Nanobody recognition of ribosomal protein bL17

A loop valine, set between an arginine and an aspartate, offers a small nonpolar perch amid charges on the target, large ribosomal subunit protein bL17 from Pseudomonadota. The binder is a nanobody. Every structure here is computed, and every change in binding is a prediction rather than a measurement.

Target sequence: MTHGVSHRHFGRDTTARKALLRGLAMNIIEHGTIKTTLPKAKDLRRVIEPLITKARVDTVANRRDVAKDITNPVLLKKLFEEVAPRFVGVNGGYTRVMKAGFRQGDAADMAVIQLTRLPE

Starting nanobody: EVQLVESGGGLVQAGGSLRLFCAASGFTLSGSTSAWLRQAPGKRREWVALIYSSGSTRYAKSVKDRFTISRDNAKNTVSLQMNSLKPEDTAIYFCAKIDESDPNGEYSWGQGTQVTVSS

Numbering runs sequentially along each chain, without an antibody scheme. The valine is target V57, flanked by R56 and D58. At the start, binder Y52 in CDR2 and I98, E100 and P103 in CDR3 gather around it, while binder R58 forms salt bridges with target D58 and E81. A second target patch, P85 to G89, meets binder L50, Y107 and the framework residues L37, W47 and W109. Binder R44 and R45 hydrogen-bond to target T116 and R117, respectively.

Trial 1. R58K, in CDR2, outperforms the starting design in silico and becomes the current lead. The arginine pairs with target D58 and E81; the lysine keeps only the D58 salt bridge and still lies near the like-charged target R63. Binder I98 also eases away from target V57. These losses do not explain the gain, but they suggest that the E81 bridge is dispensable.

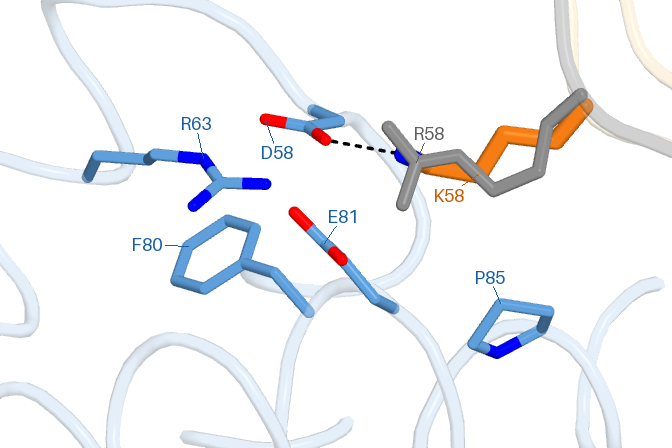
R58K beside target D58, R63 and E81, with the old side chain gray, the new one orange and target residues blue. Throughout, dashed lines are the polar contacts of just the one model drawn; only those that persist from model to model count as bonds in the text.

Trial 2. I98T with Y107W, both in CDR3, ranks about level with the current lead, which is retained. I98 only grazes the target, and threonine makes no lasting contact. Y107 hydrogen-bonds to target R56 and the G89 backbone; tryptophan gives up those bonds, stays against V88 and G89, and bonds through its backbone to target N91. A backbone bond to target R56 passes from binder P103 to G105. Gains and losses may roughly cancel.

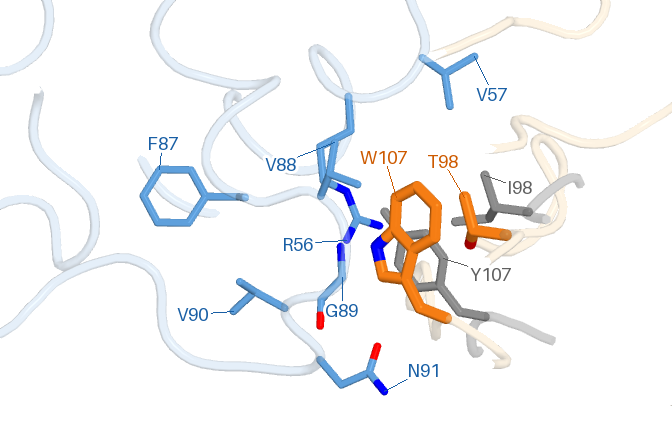
I98T and Y107W with target R56, V57, V88, G89 and N91.

Trial 3. P103W, in CDR3, ranks far lower and is dropped. The proline's backbone accepts a hydrogen bond from target R56, whereas the variant cannot be placed reliably on the target. Proline's ring may hold the loop in a shape that a bulky tryptophan cannot maintain.

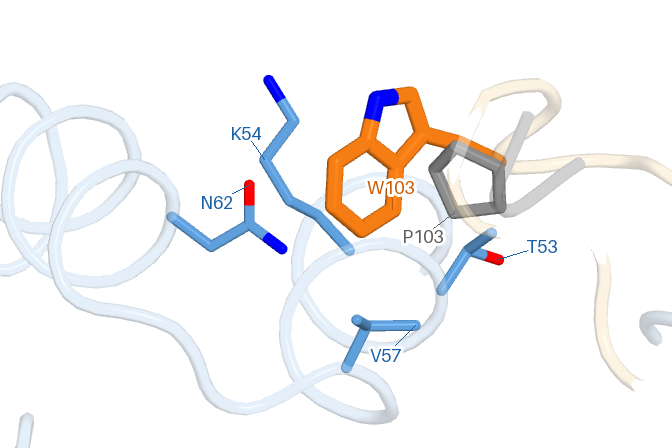
P103W near target T53, K54 and V57.

Trial 4. With E100M and Y107K in CDR3, predicted affinity falls steeply. In the current lead, E100 rests on target V57 and the Y107 ring covers target R56, V88 and G89. The variant yields no dependable complex. A lysine near R56 could be repelled, but either mutation may be responsible.

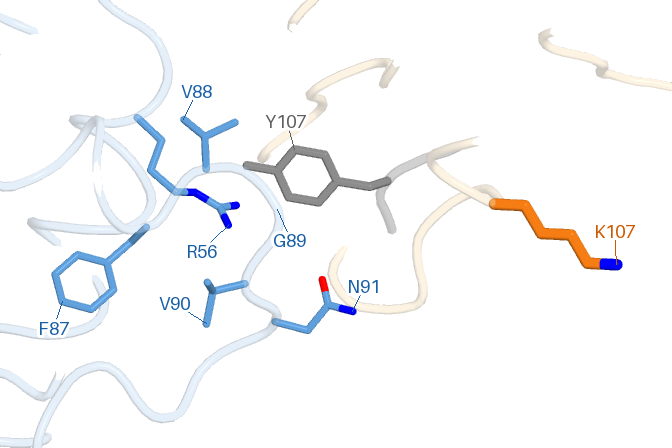
Y107K, laid onto the earlier design's pose, with target R56, V88 and G89.

Trial 5. Y52Q, in CDR2, underperforms in silico. Tyrosine lies against target V57 and D58; glutamine keeps D58 and bonds to its backbone, but leaves the valine. Binder L50 also loses target V88. New hydrogen bonds from binder W47 and K58 do not appear to repay the lost nonpolar contact.

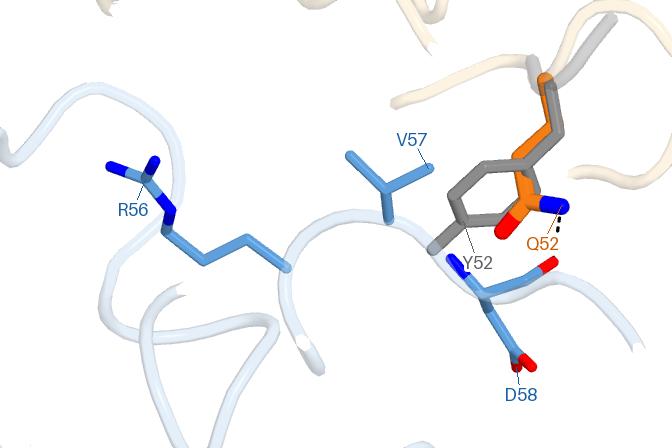
Y52Q beside target R56, V57 and D58.

Trial 6. T33V, in CDR1, ranks lower. Replacing a hydroxyl with a methyl turns a glancing touch on target V57 into proper packing, and binder K58 gains contact with target E81. The contacts look favorable and leave the decline unexplained.

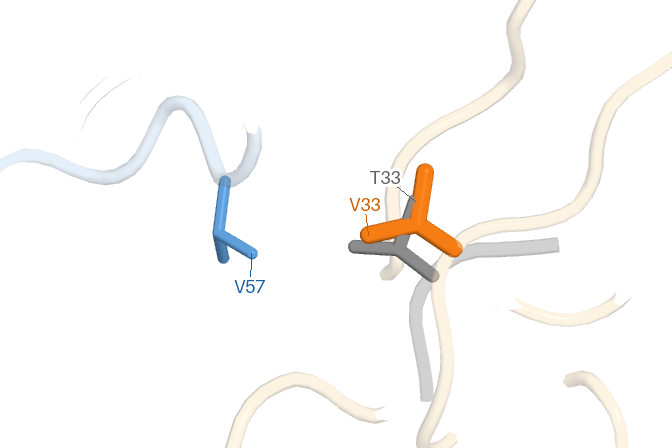
T33V next to target V57.

Trial 7. K58L with Y107D underperforms badly in silico, and its binding mode is uncertain. Leucine cannot make the lysine's salt bridge to target D58, while aspartate puts a short, charged group where a ring covers target V88 and G89. Both are plausible costs, and the trial does not separate them.

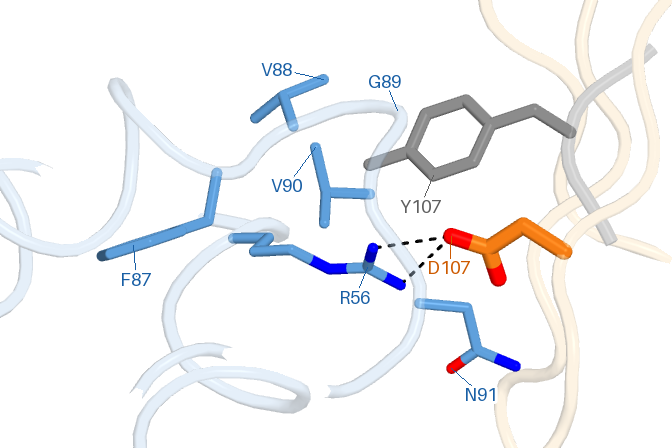
Y107D with target R56, V88 and G89.

Trial 8. Y52L makes predicted affinity fall sharply. No trustworthy arrangement emerges to show what replaces tyrosine's packing on target V57 and D58. Hydrophobicity alone seems insufficient here, perhaps because a branched side chain fits less well than a flat ring.

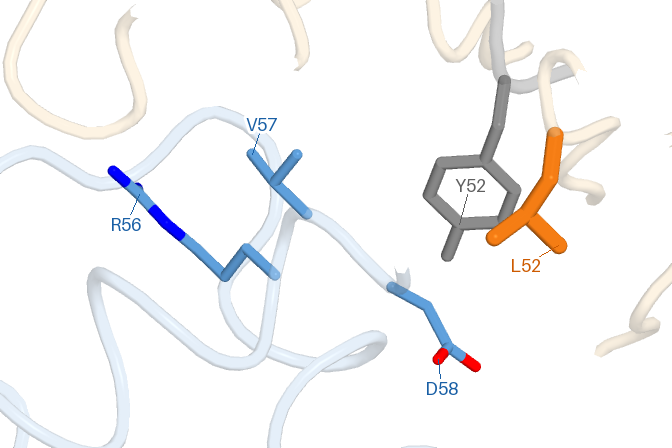
Y52L near target R56, V57 and D58.

Trial 9. Y52W with Y107W leaves predicted affinity essentially unchanged, and neither is kept. W52 preserves the packing on target V57 and D58 and adds a bond to the R56 backbone. W107 trades tyrosine's hydrogen bonds for one to target N91 and spreads along V88 to N91. Binder K58, however, loses its salt bridge to target D58, which may offset the broader contact.

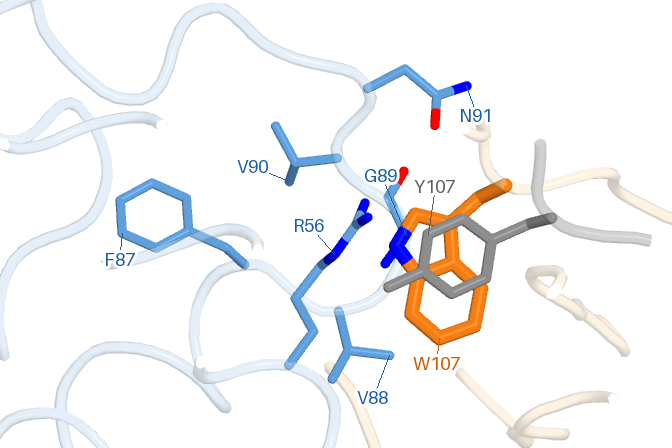
Y107W with target R56 and the stretch from F87 to N91.

Trial 10. Y52H with E100R ranks far below the current lead. Both original side chains touch target V57, and the variant has no well-defined placement. A smaller, more polar ring and a charge reversal arrive together, so neither can be singled out.

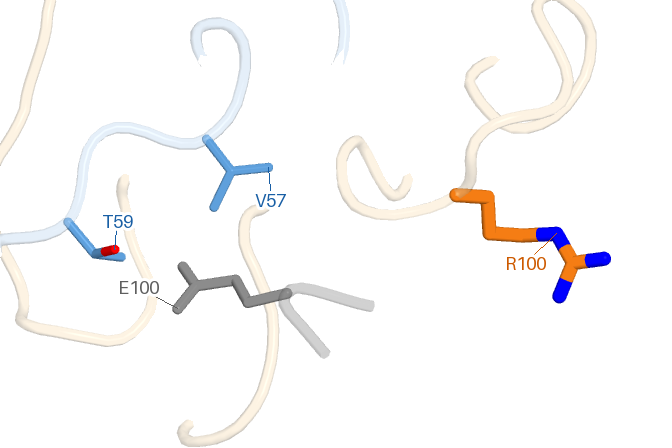
E100R, superimposed on the earlier design's pose, with target V57 and T59.

Trial 11. Predicted affinity falls heavily for L50V in CDR2 combined with E100G. L50 reaches target V88 and E100 reaches target V57, but the variant's contacts cannot be assigned with confidence. Shorter side chains could uncover both valines, and glycine may also loosen CDR3.

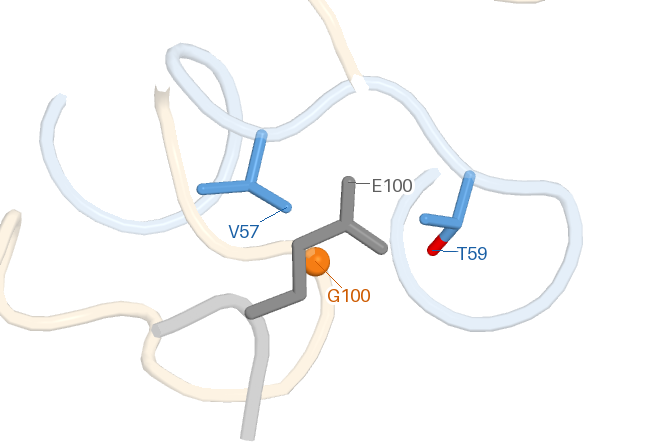
E100G near target V57 and T59.

Trial 12. Y52R with Y107W ranks lower. R52 leaves target V57 and forms a salt bridge with target D58, while binder K58 loses its own, so the aspartate merely changes partners. W107 again lies along target V88 to V90, and binder L50 loses V88. The parallel with Y52Q points to position 52, although that mutation is not isolated here.

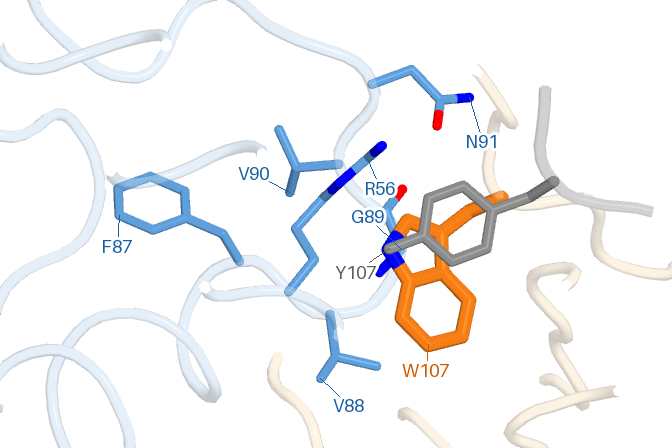
Y107W beside target V88, G89, V90 and N91.

Trial 13. T33I with P103E underperforms by a wide margin in silico. In the current lead, T33 brushes target V57 and the P103 backbone bonds to target R56; the variant gives no reliable structure for comparison. Each position has already fared poorly when changed alone, so both could contribute.

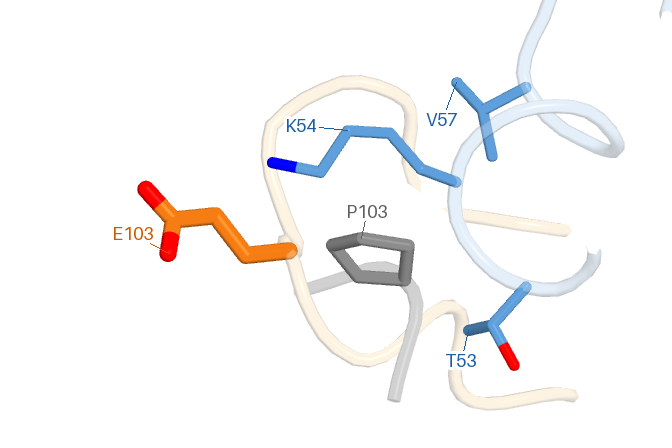
P103E with target T53, K54 and V57.

Trial 14. With S56K in CDR2 and N104S in CDR3, predicted affinity rises, and both join R58K in the current lead. Binder S56 has no stable partner, but K56 reaches target D58 and E81 with salt bridges, despite nearby R63. Position 104 only skims target T53 before and after. Binder K58 gains a bond to the target F80 backbone, and P103 settles on target V57. The added charge pairing is the likelier cause, though neither mutation is tested alone.

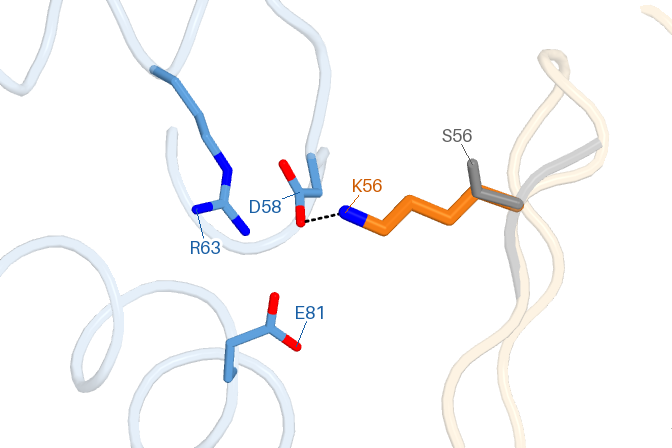
S56K with target D58, R63 and E81.

Trial 15. Y52W, now on its own, ranks far lower than the current lead. Tryptophan touches target V57 and D58 as tyrosine does, yet binder K58 loses its salt bridge to D58 and shifts its hydrogen bond from the target F80 backbone to that of E81. The larger ring may displace the lysine. Trial 9 loses the same bridge with no net penalty, so the cost seems to depend on the surrounding sequence.

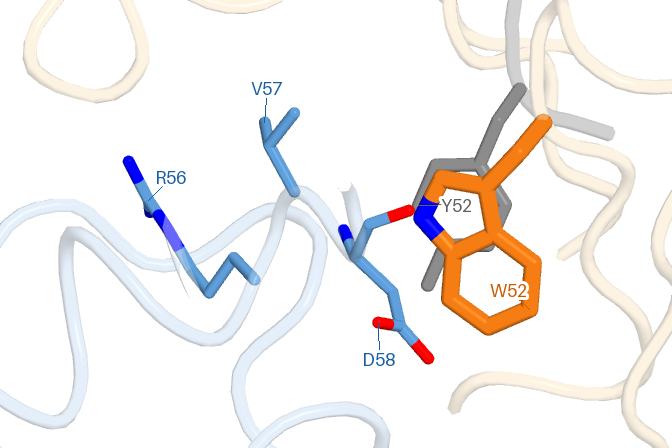
Y52W beside target R56, V57 and D58.

Trial 16. E100R alone makes predicted affinity fall steeply. Glutamate rests on target V57 without a salt bridge, and the arginine variant has no convincing bound position. Since methionine and glycine also appear in poorly ranked variants, glutamate itself may matter, perhaps because its charge suits a surface bearing target K54 and R56.

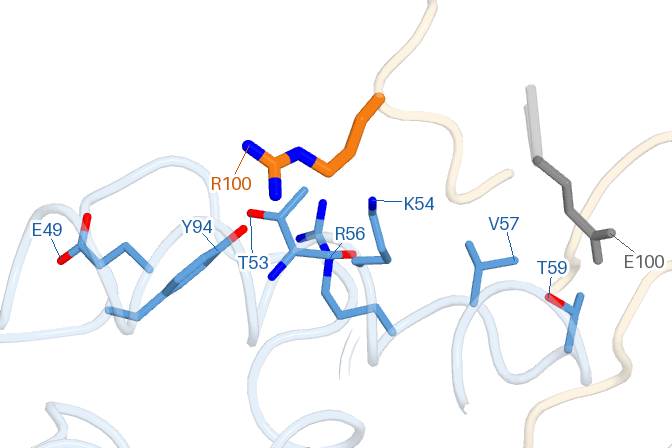
E100R, laid onto the earlier design's pose, with target K54, R56 and V57.

Trial 17. L50I ranks about the same and is not adopted. Isoleucine keeps leucine's contact with target V88 and adds P85, while binder Y107 loses its hydrogen bonds to target R56 and G89. This nonpolar patch appears to accept either isomer.

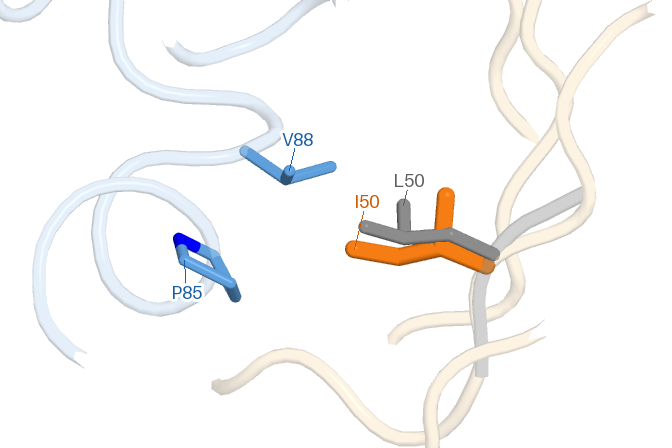
L50I next to target P85 and V88.

Trial 18. T33W with Y107N underperforms severely in silico, leaving no credible model of the complex. Tryptophan may crowd target V57, which threonine only just reaches, and asparagine lacks the ring that covers target V88 and G89. Their separate effects are unknown.

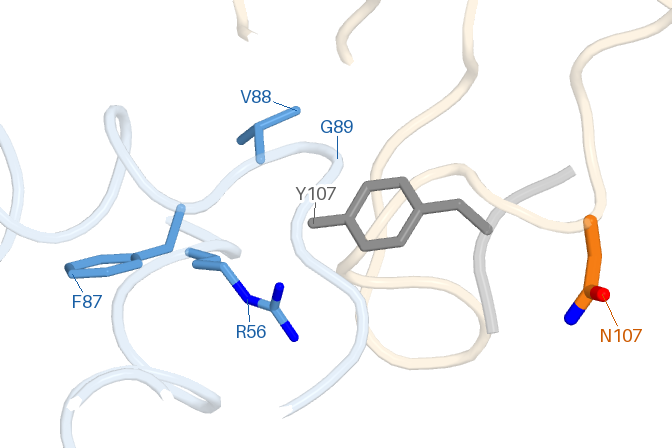
Y107N with target R56, F87, V88 and G89.

Trial 19. S34M in CDR1 with G105N in CDR3 outperforms the current lead in silico, and both are kept. Neither position makes persistent contact with the target, before or after. Instead, binder E106 gains a salt bridge to target R56 and a bond to the G89 backbone, as Y107 gives up its bonds to both and its contact with V88. Binder L37 gains contact with that valine. One or both mutations may act indirectly by reshaping CDR3.

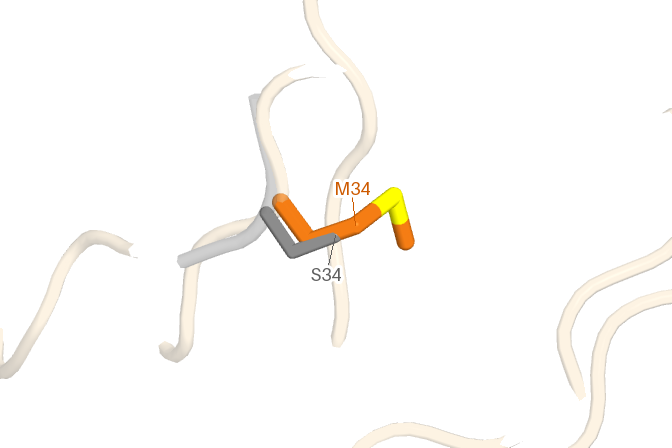
S34M, with no target residue close enough to be drawn.

The design from trial 19 is the best overall. It carries S34M, S56K, R58K, N104S and G105N, ranks far higher than the start and has a confidently predicted interface.

Final nanobody: EVQLVESGGGLVQAGGSLRLFCAASGFTLSGSTMAWLRQAPGKRREWVALIYSSGKTKYAKSVKDRFTISRDNAKNTVSLQMNSLKPEDTAIYFCAKIDESDPSNEYSWGQGTQVTVSS

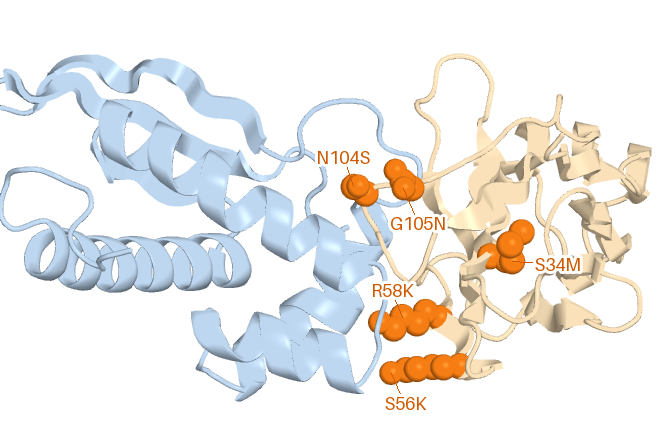
The final complex, with the target pale blue, the binder pale orange and side chains that differ from the start as orange spheres.

The predictions favor a binder that covers target V57 and V88 and pairs with the charges beside them. Around V57, they favor tyrosine at binder position 52, glutamate at 100 and proline at 103, with Y52 and the P103 backbone also hydrogen-bonding to target R56. Target D58 is served by lysines at binder positions 56 and 58, which tolerate the proximity of target R63.

The target patch from P85 to V88 takes nonpolar side chains: binder L37, W47, I98 and leucine or isoleucine at 50. Target R56 and the G89 backbone take a polar partner, first binder Y107 and finally E106, while framework R44 and R45 hold target T116 and R117.

The predictions disfavor replacing binder Y52, reversing the charge at 100, removing the proline at 103 and making position 33 more hydrophobic. Nonaromatic residues at 107 also warrant caution, although that evidence comes only from paired mutations. Added contact seems to bring little when it uncovers target V57 or draws a lysine away from target D58.